Researcher: The target is a TIGR01621 family pseudouridine synthase from Pseudomonadota, possibly a single domain of it. The designs are 63-residue minibinders.

Target sequence: MSCYTLLATCDDFVVIDKQPGISVHKDDQLTGLTMRLSEDLGESVFLVHRLDKVTSGVMIFARHSLAAAKLSALFRERQVNKYYLALSDKKPSKKQGSVKGDMVRSRRATWRLATTVNNPAVTRFFSQAVDPGKRLFLLKPETGKTHQIRVAMKSISAPIVGDALYASSLADRTYLHAWQLHFRYDGQDHHYRSDPAEGEFFLTQSVANQLAVWGDPQQLPWPKS

Starting binder: MARLFKFRLRGNLVLEIRDGDRILNEIIIPGSASRRRQRQVIRFARRLARRRHKRRGLRIIDV

Backbone model:
Amino acid sequence: MSCYTLLATCDDFVVIDKQPGISVHKDDQLTGLTMRLSEDLGESVFLVHRLDKVTSGVMIFARHSLAAAKLSALFRERQVNKYYLALSDKKPSKKQGSVKGDMVRSRRATWRLATTVNNPAVTRFFSQAVDPGKRLFLLKPETGKTHQIRVAMKSISAPIVGDALYASSLADRTYLHAWQLHFRYDGQDHHYRSDPAEGEFFLTQSVANQLAVWGDPQQLPWPKS
Amino acid sequence: MARLFKFRLRGNLVLEIRDGDRILNEIIIPGSASRRRQRQVIRFARRLARRRHKRRGLRIIDV
């Protein structure tokens, strides 16, 4: 079973859609995504950002050191717009807005939001009811902290469907997907999109219709933090 | 504090910049790559890691 689908390639980088449940780096008994990609391409591959193991969607990898330095700087300086999709089956405390707070370690390898804002995670979002008992969230994290979106969703009483760490609901996957990645590189705008390809609750007509409504998320009136 | 780890896996050279348990960067260099190419990428990884290690000397941690 493939770990990813190749979306685009150029001299400097490759763009892929990561399958859910695939670790980016080696874990216990399994080769990670970066090594699998390097072996498939027969060349050096440079990880410049990551997704949680459970998260599917758009990732970018550099093909050489100069590209890796440039892309890493874009992520570090918050010059990459990242757009995620998530599903919840609980009523959120708010249907759109911003979630902001310091991330602190909790039990069982989980994280939680503190009330302090010394170095806060910041996530903005919209949402829409899509199917009976399901609400689709479009999220724009402005920071890249571990489990950031999963914690943000729990903090608004809308934990992600199938999230074994932050929710009690069972499902065929964790319903979190890196939908689009937008950035400027060497003077050119790059927009990469991959719609969800796995998960029965992502693959409905109502979800597809809502993705068409949101279209280019860069053009949406994002709530202020 | 970020640290640089170097090891071999499945014949590939692996370089990882970690902050605790979190991998910030990972570089895979095929085993077929020349020694010169491997050294160039190791130097790059050290420079990248130093930006996160701040002002202290950085050691490569072989695994």
């Amino acid at each position: 079973m493939s770990c990813y689908t190749l979306l685009a390639t150029c001299d400097d980088f490759v763009v892929i859609d990561k399958q859910p449940g695939i670790s980016v780096h080696k874990d216990d008994q399994l080769t990670g995504l970066t090594m699998r990609l390097s072996e498939d391409l027969g060349e050096s591959v440079f990880l410049v950002h990551r997704l949680d193991k459970v998260t599917s969607g758009v990732m970018i990898f550099a093909r050489h050191s100069l590209a890796a330095a440039k892309l890493s700087a874009l992520f570090r300086e918050r010059q990459v717009n990242k757009y995620y999709l998530a599903l919840s089956d609980k009523k959120p405390s708010k249907k759109q807005g911003s979630v902001k707070g310091d991330m602190v370690r909790s039990r069982r390898a989980t994280w939680r939001l503190a009330t302090t804002v010394n170095n806060p995670a910041v996530t903005r979002f919209f949402s829409q009811a899509v199917d009976p008992g399901k609400r689709l969230f479009l999220l724009k994290p402005e920071t890249g902290k571990t489990h950031q979106i999963r914690v943000a969703m729990k903090s608004i009483s809308a934990p992600i469907v199938g999230d074994a760490l932050y929710a009690s609901s069972l499902a065929d996957r964790t319903y979190l997907h890196a939908w689009q990645l937008h950035f400027r590189y060497d003077g050119q705008d790059h927009h990469y999109r991959s719609d969800p390809a796995e998960g029965e609750f992502f693959l409905t007509q109502s979800v597809a219709n809502q993705l068409a409504v949101w279209g280019d998320p860069q053009q949406l009136p994002w709530p202020k933090s | 504090m970020a640290r640089l780890f170097k090891f071999r896996l499945r014949g590939n050279l692996v370089l990882e910049i970690r902050d605790g348990d979190r991998i910030l960067n990972e570089i895979i260099i095929p085993g077929s790559a020349s020694r010169r190419r491997q050294r160039q990428v190791i130097r790059f990884a050290r420079r990248l890691a130093r930006r996160r290690h701040k002002r202290r000397g950085l050691r490569i941690i072989d695994v």

What does the site look like?

Modeller: It combines a helical face, carrying target T31, T34, M35, S38 and E39, with an extended loop through S44, V45, F46 and L47. The binder's third strand runs along that loop, with backbone hydrogen bonds from binder E26 to target L47 and from binder I28 to target V45. All structures and binding effects here are computed, so they are plausible estimates rather than measurements.

Researcher: The first step makes two replacements in that strand, E26S and I28H. What happens?

Modeller: The pair is predicted to destabilize the complex severely, leaving no reliable binding mode. Binder E26 lies against target H25 and L47 and hydrogen-bonds to T34, while I28 rests on target T34, M35 and S38. Serine may be too short and histidine too polar, but their effects cannot be separated.

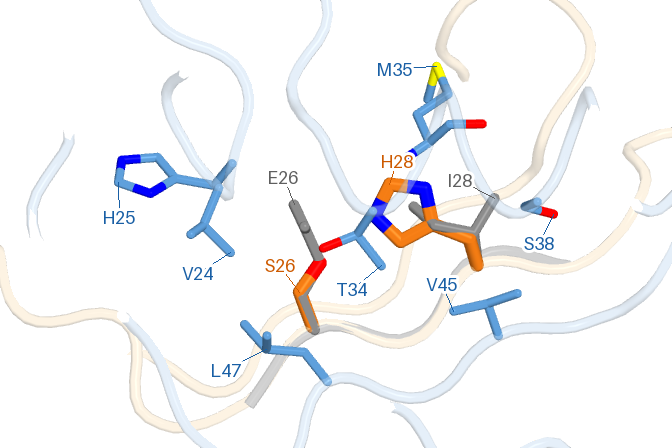
E26S and I28H overlaid on the parent pose near target T34, M35 and L47, with old side chains gray, new ones orange and target residues blue. Throughout, dashed lines are the polar contacts of just the one model drawn; the text follows the consensus of the predictions, so the two can differ.

Researcher: What about E26R with I27A?

Modeller: That comes out far behind in the prediction, and the binder's placement becomes uncertain. Arginine reverses the charge at 26, and alanine removes most of the side chain that meets target F46. Either could be responsible.

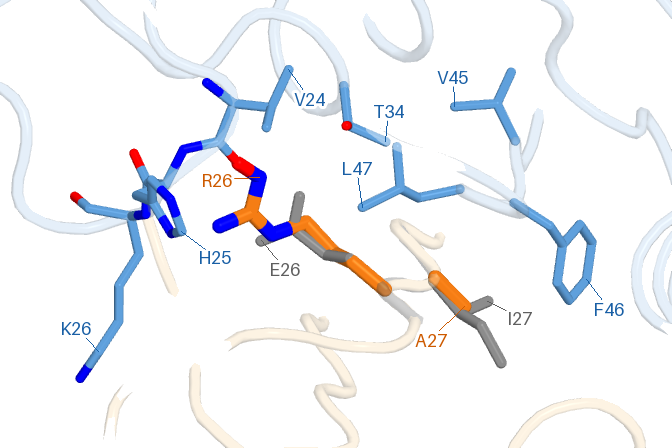
E26R and I27A near target T34, F46 and L47.

Researcher: And E26M with I29T?

Modeller: The predicted effect is positive. Binder M26 keeps the backbone bond to target L47 and trades glutamate's T34 hydrogen bond and H25 contact for packing against L30, T31 and T34. A flexible, nonpolar chain plausibly suits those methyl-bearing neighbours. Binder T29 hydrogen-bonds to target S44, which isoleucine only grazes. The credit belongs to the pair, and both enter the parent sequence.

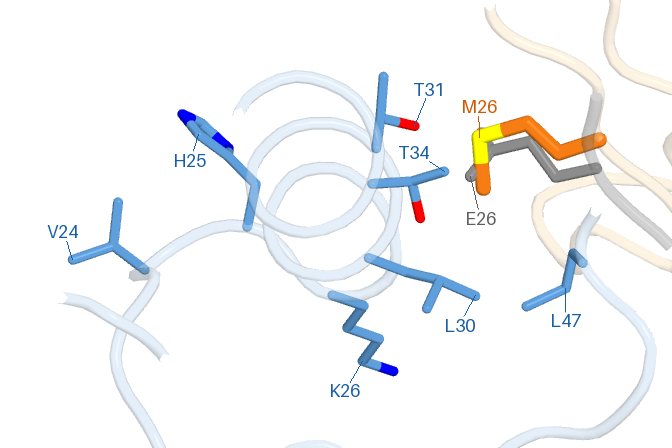
E26M among target L30, T31, T34 and L47.

Researcher: On that parent sequence, how do I23Q and T29L fare?

Modeller: This is expected to be a much weaker binder, with no dependable pose. In the parent, binder I23 sits against target D27 and bonds through its backbone to D27 and R50. Glutamine makes that position polar, while leucine at 29 lacks the hydroxyl that can bond to target S44.

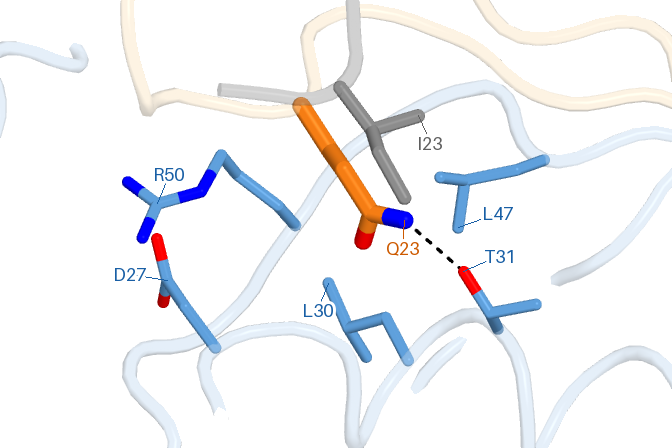
I23Q near target D27, L30 and R50.

Researcher: What do R37L and H53Y do in the binder's helix?

Modeller: They are predicted to stabilize the complex, and both are kept. Their own contacts don't explain it: binder 37 only skims target S44 before and after, and 53 has no lasting partner. Binder D21 and I23 gain contacts with target K26 and L30, respectively, so the effect may be indirect.

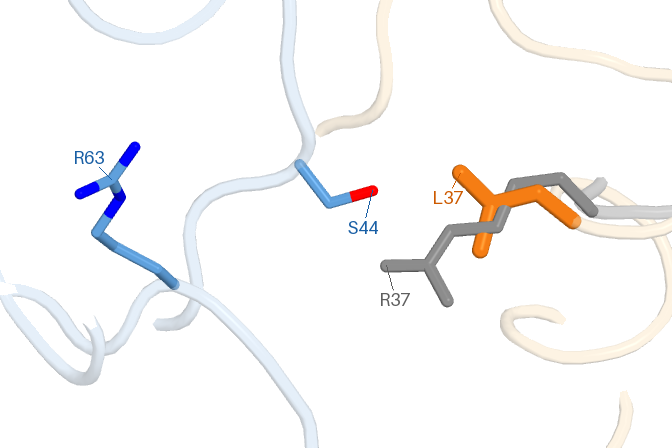
R37L near target S44 and R63.

Researcher: How about R52F?

Modeller: The prediction is essentially unchanged. Binder R52 sits near the like-charged target R76, and phenylalanine packs against that residue instead. Binder F44 gains a contact with target A68, but D21 loses target K26. Removing the apparent repulsion brings no net benefit, so R52 stays.

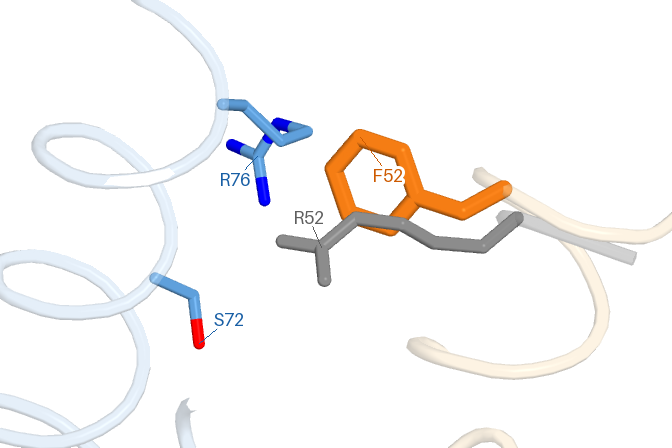
R52F beside target S72 and R76.

Researcher: What does I27S do alone?

Modeller: Its predicted effect is strongly negative, and no trustworthy pose remains. Binder I27 covers the ring of target F46, which a small, polar serine can hardly do. As a lone replacement, it suggests that this hydrophobic contact is central.

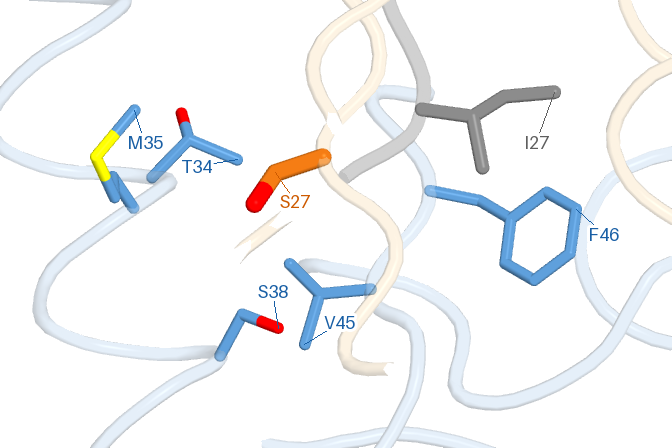
I27S overlaid on the parent pose near target V45 and F46.

Researcher: And R10E, in a binder loop?

Modeller: It falls far behind in the prediction, without a well-defined complex. Binder R10 lies on target M35 and forms a salt bridge with E39. Glutamate would put two negative charges together, a likely reason for the loss.

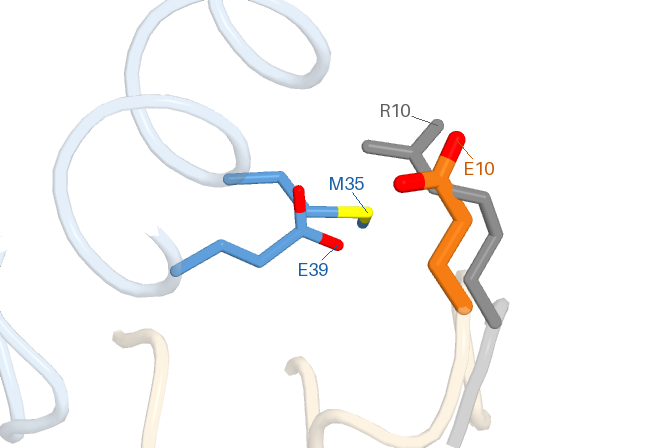
R10E overlaid on the parent pose by target M35 and E39.

Researcher: Next come E16Y and N25S.

Modeller: A weaker binder is expected. Binder Y16 retains glutamate's hydrogen bond to target T31 and adds packing there, while position 25 stays only loosely in touch with target L47. The visible losses lie elsewhere: binder R22 loses its bond to target T146, and I23 lets go of target D27. Neither replacement is isolated.

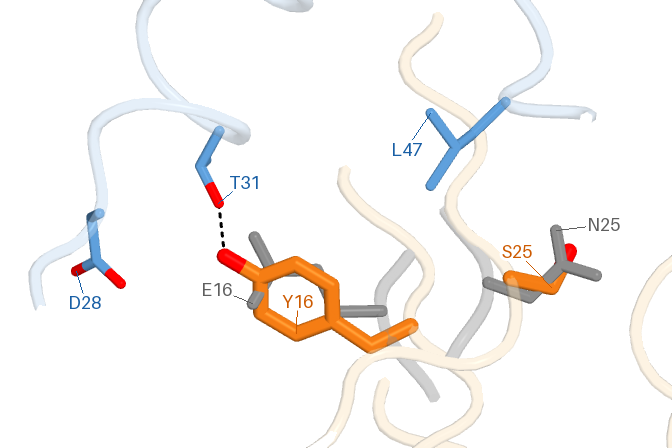
E16Y and N25S near target D28, T31 and L47.

Researcher: What about V14W with I23R?

Modeller: Together they are predicted to destabilize the complex greatly, and the pose becomes unreliable. Binder V14 just brushes target M35, and tryptophan may not fit there. Arginine at 23 replaces a nonpolar contact with target L30 and brings positive charge near target R50. Both explanations are plausible.

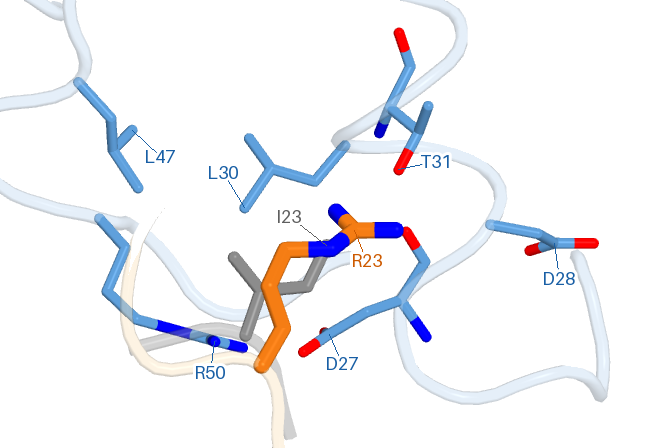
I23R overlaid on the parent pose near target D27, L30 and R50.

Researcher: How does P30V with R52M turn out?

Modeller: It comes out well behind in the prediction. Binder V30 keeps proline's contacts with target G42 and E43 and adds S38, M52 has no stable partner, and binder I23 loses target L30. These modest shifts hardly explain so large a drop. Proline may help shape the binder's loop, though this pair cannot establish that.

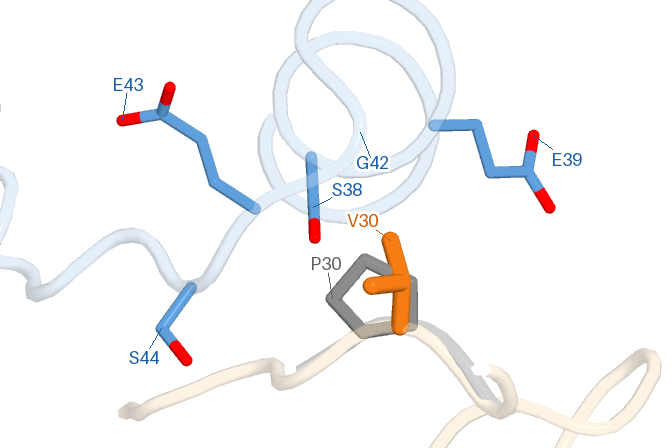
P30V near target S38, G42 and E43.

Researcher: And E16Q?

Modeller: This one comes out ahead in the prediction and joins the parent sequence. The amide keeps the hydrogen bond to target T31 at nearly the same size, without the charge. That may suit the neighbourhood of the acidic target D28. The contacts themselves show no gain, however: binder D21 loses target K26, and I23 loses target D27.

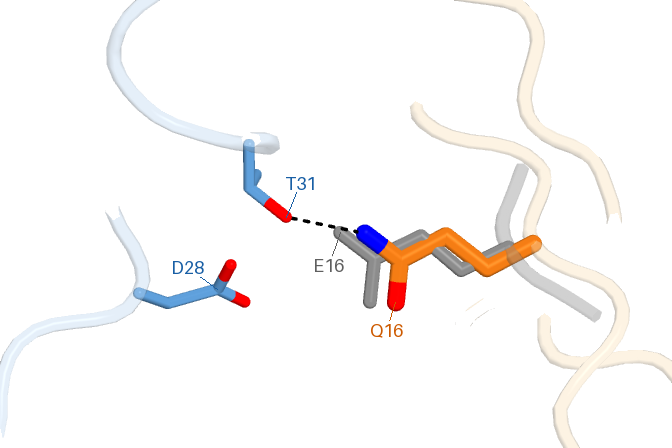
E16Q near target D28 and T31.

Researcher: What if I27S is combined with L48Y?

Modeller: The predicted effect is heavily negative, with no convincing pose. Binder L48 has no persistent target contact, and tyrosine there offers no rescue. I27S is damaging alone, so uncovering target F46 is probably explanation enough.

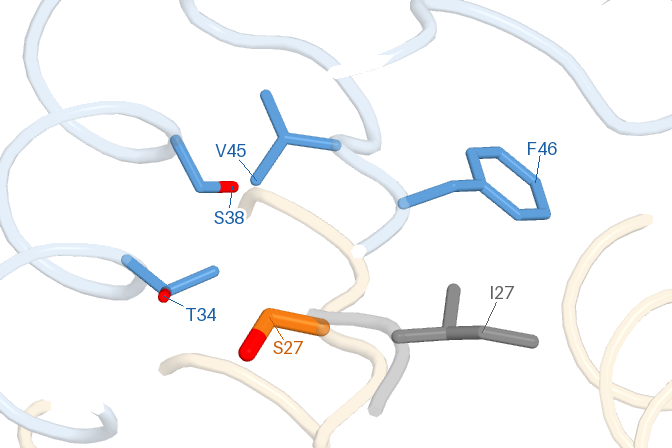
I27S overlaid on the parent pose beside target V45 and F46.

Researcher: What about I28V with R52F?

Modeller: The variant is about level with the parent sequence in the prediction and is not kept. Binder V28 preserves isoleucine's packing on target T34, M35 and S38, plus its backbone bonds to S38 and V45. F52 again meets target R76. A slightly smaller branched side chain seems sufficient at 28.

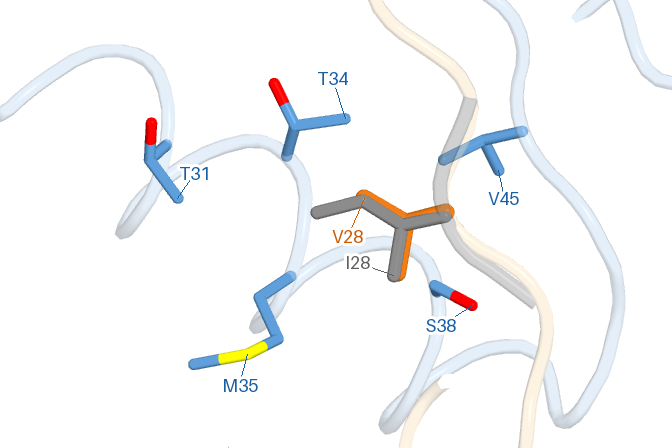
I28V against target T34, M35, S38 and V45.

Researcher: Does L9M change anything?

Modeller: The predicted effect is neutral, so leucine stays. Both binder side chains lie against target M35, and their similar size and nonpolar character probably make them interchangeable.

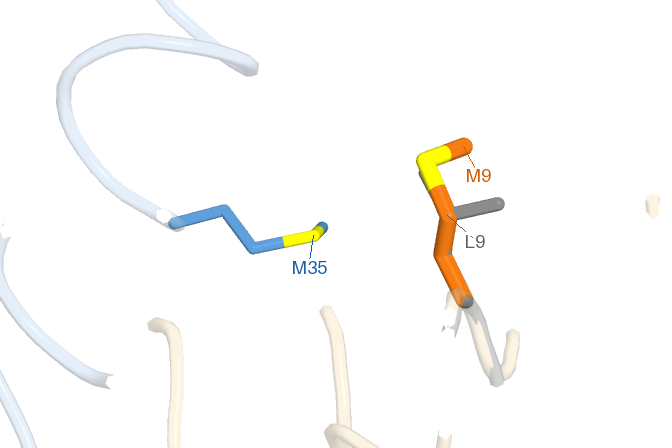
L9M beside target M35.

Researcher: How about R22E with R52F?

Modeller: Expected binding is about the same, and neither is adopted. Binder E22 turns a like-charge encounter with target R50 into a salt bridge, but gives up arginine's hydrogen bond to target T146. Those changes may cancel. F52 rests on target R76 as before.

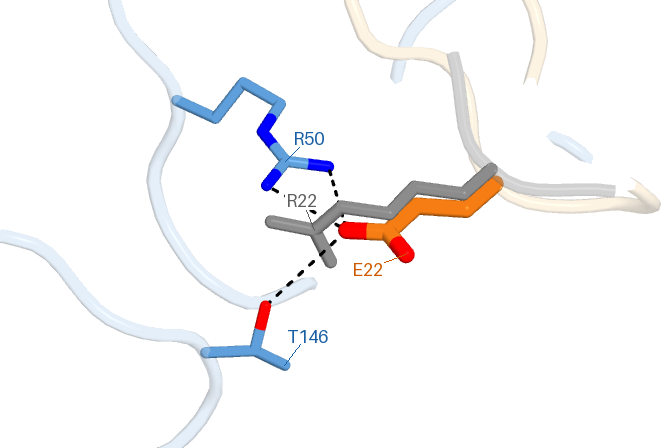
R22E near target R50 and T146.

Researcher: And L9W with I27L?

Modeller: This is expected to be a far weaker binder. Binder W9 keeps target M35 and also reaches T31, and L27 still meets target F46, so the contacts don't account for it. Tryptophan may crowd the target helix, or leucine may suit the strand less well than a beta-branched isoleucine.

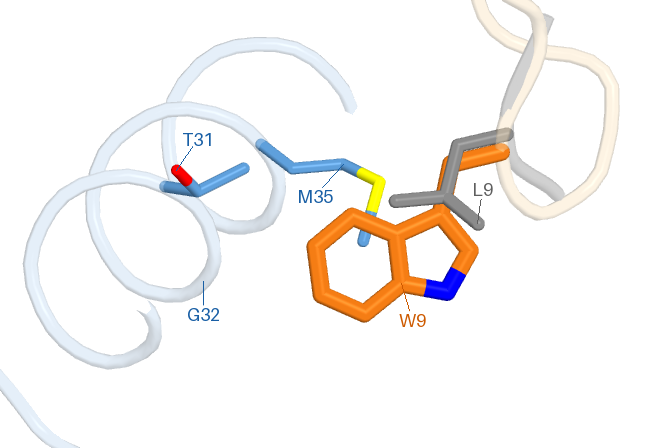
L9W near target T31, G32 and M35.

Researcher: What does I27S alone do to the current parent sequence?

Modeller: Again it is predicted to destabilize the complex sharply, leaving the binder without a credible placement. Even with Q16 present, serine apparently cannot stand in for isoleucine against target F46.

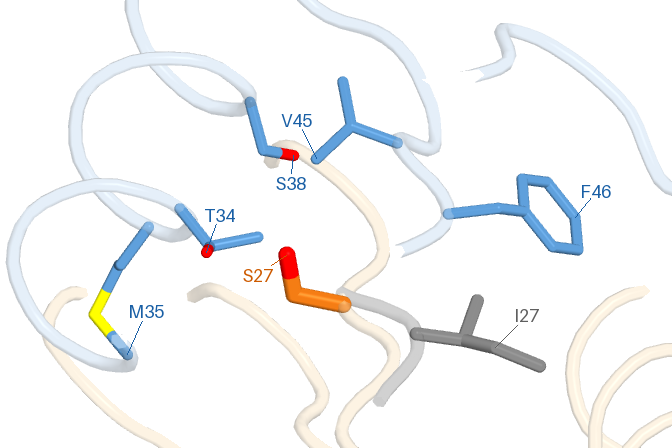
I27S overlaid on the parent pose near target S38, V45 and F46.

Researcher: Which design is best overall?

Modeller: The one carrying E16Q, E26M, I29T, R37L and H53Y. It comes out far ahead of the start in the prediction, with a confidently modelled interface.

Final binder: MARLFKFRLRGNLVLQIRDGDRILNMIITPGSASRRLQRQVIRFARRLARRRYKRRGLRIIDV

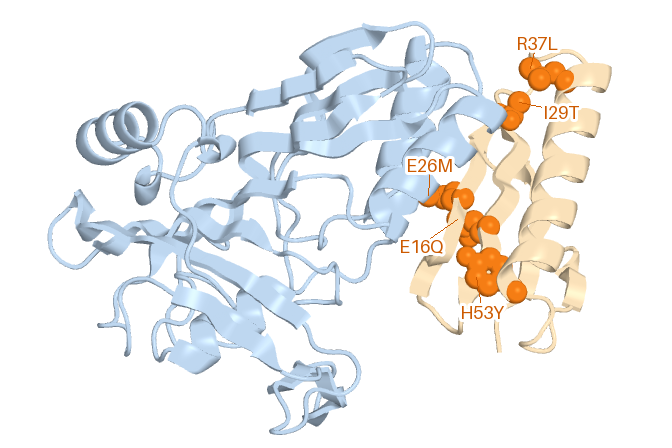
The final complex, with the target pale blue, the binder pale orange and side chains that differ from the start as orange spheres.

Researcher: So what does this target want from a binder?

Modeller: The predictions favor a strand whose backbone pairs with target V45 and L47, lined with nonpolar side chains. On the binder, that means methionine at 26 against target L30, T31 and T34, isoleucine at 27 on F46, and isoleucine or valine at 28 against T34, M35 and S38. Binder F44 also covers target F46, I23 meets target L30, and leucine or methionine at 9 suits target M35.

Around this core, they favor binder arginine at 10 for target E39, a neutral amide at 16 for target T31, and threonine at 29 for target S44, although T29 and M26 are supported only as a pair.

They disfavor serine at binder 27 and an acid at 10. Polar residues at 23, tryptophan at 9 or 14 and loss of P30 call for caution, though each appears only in combination. Relieving like charges near target R50 or R76 brings no predicted gain.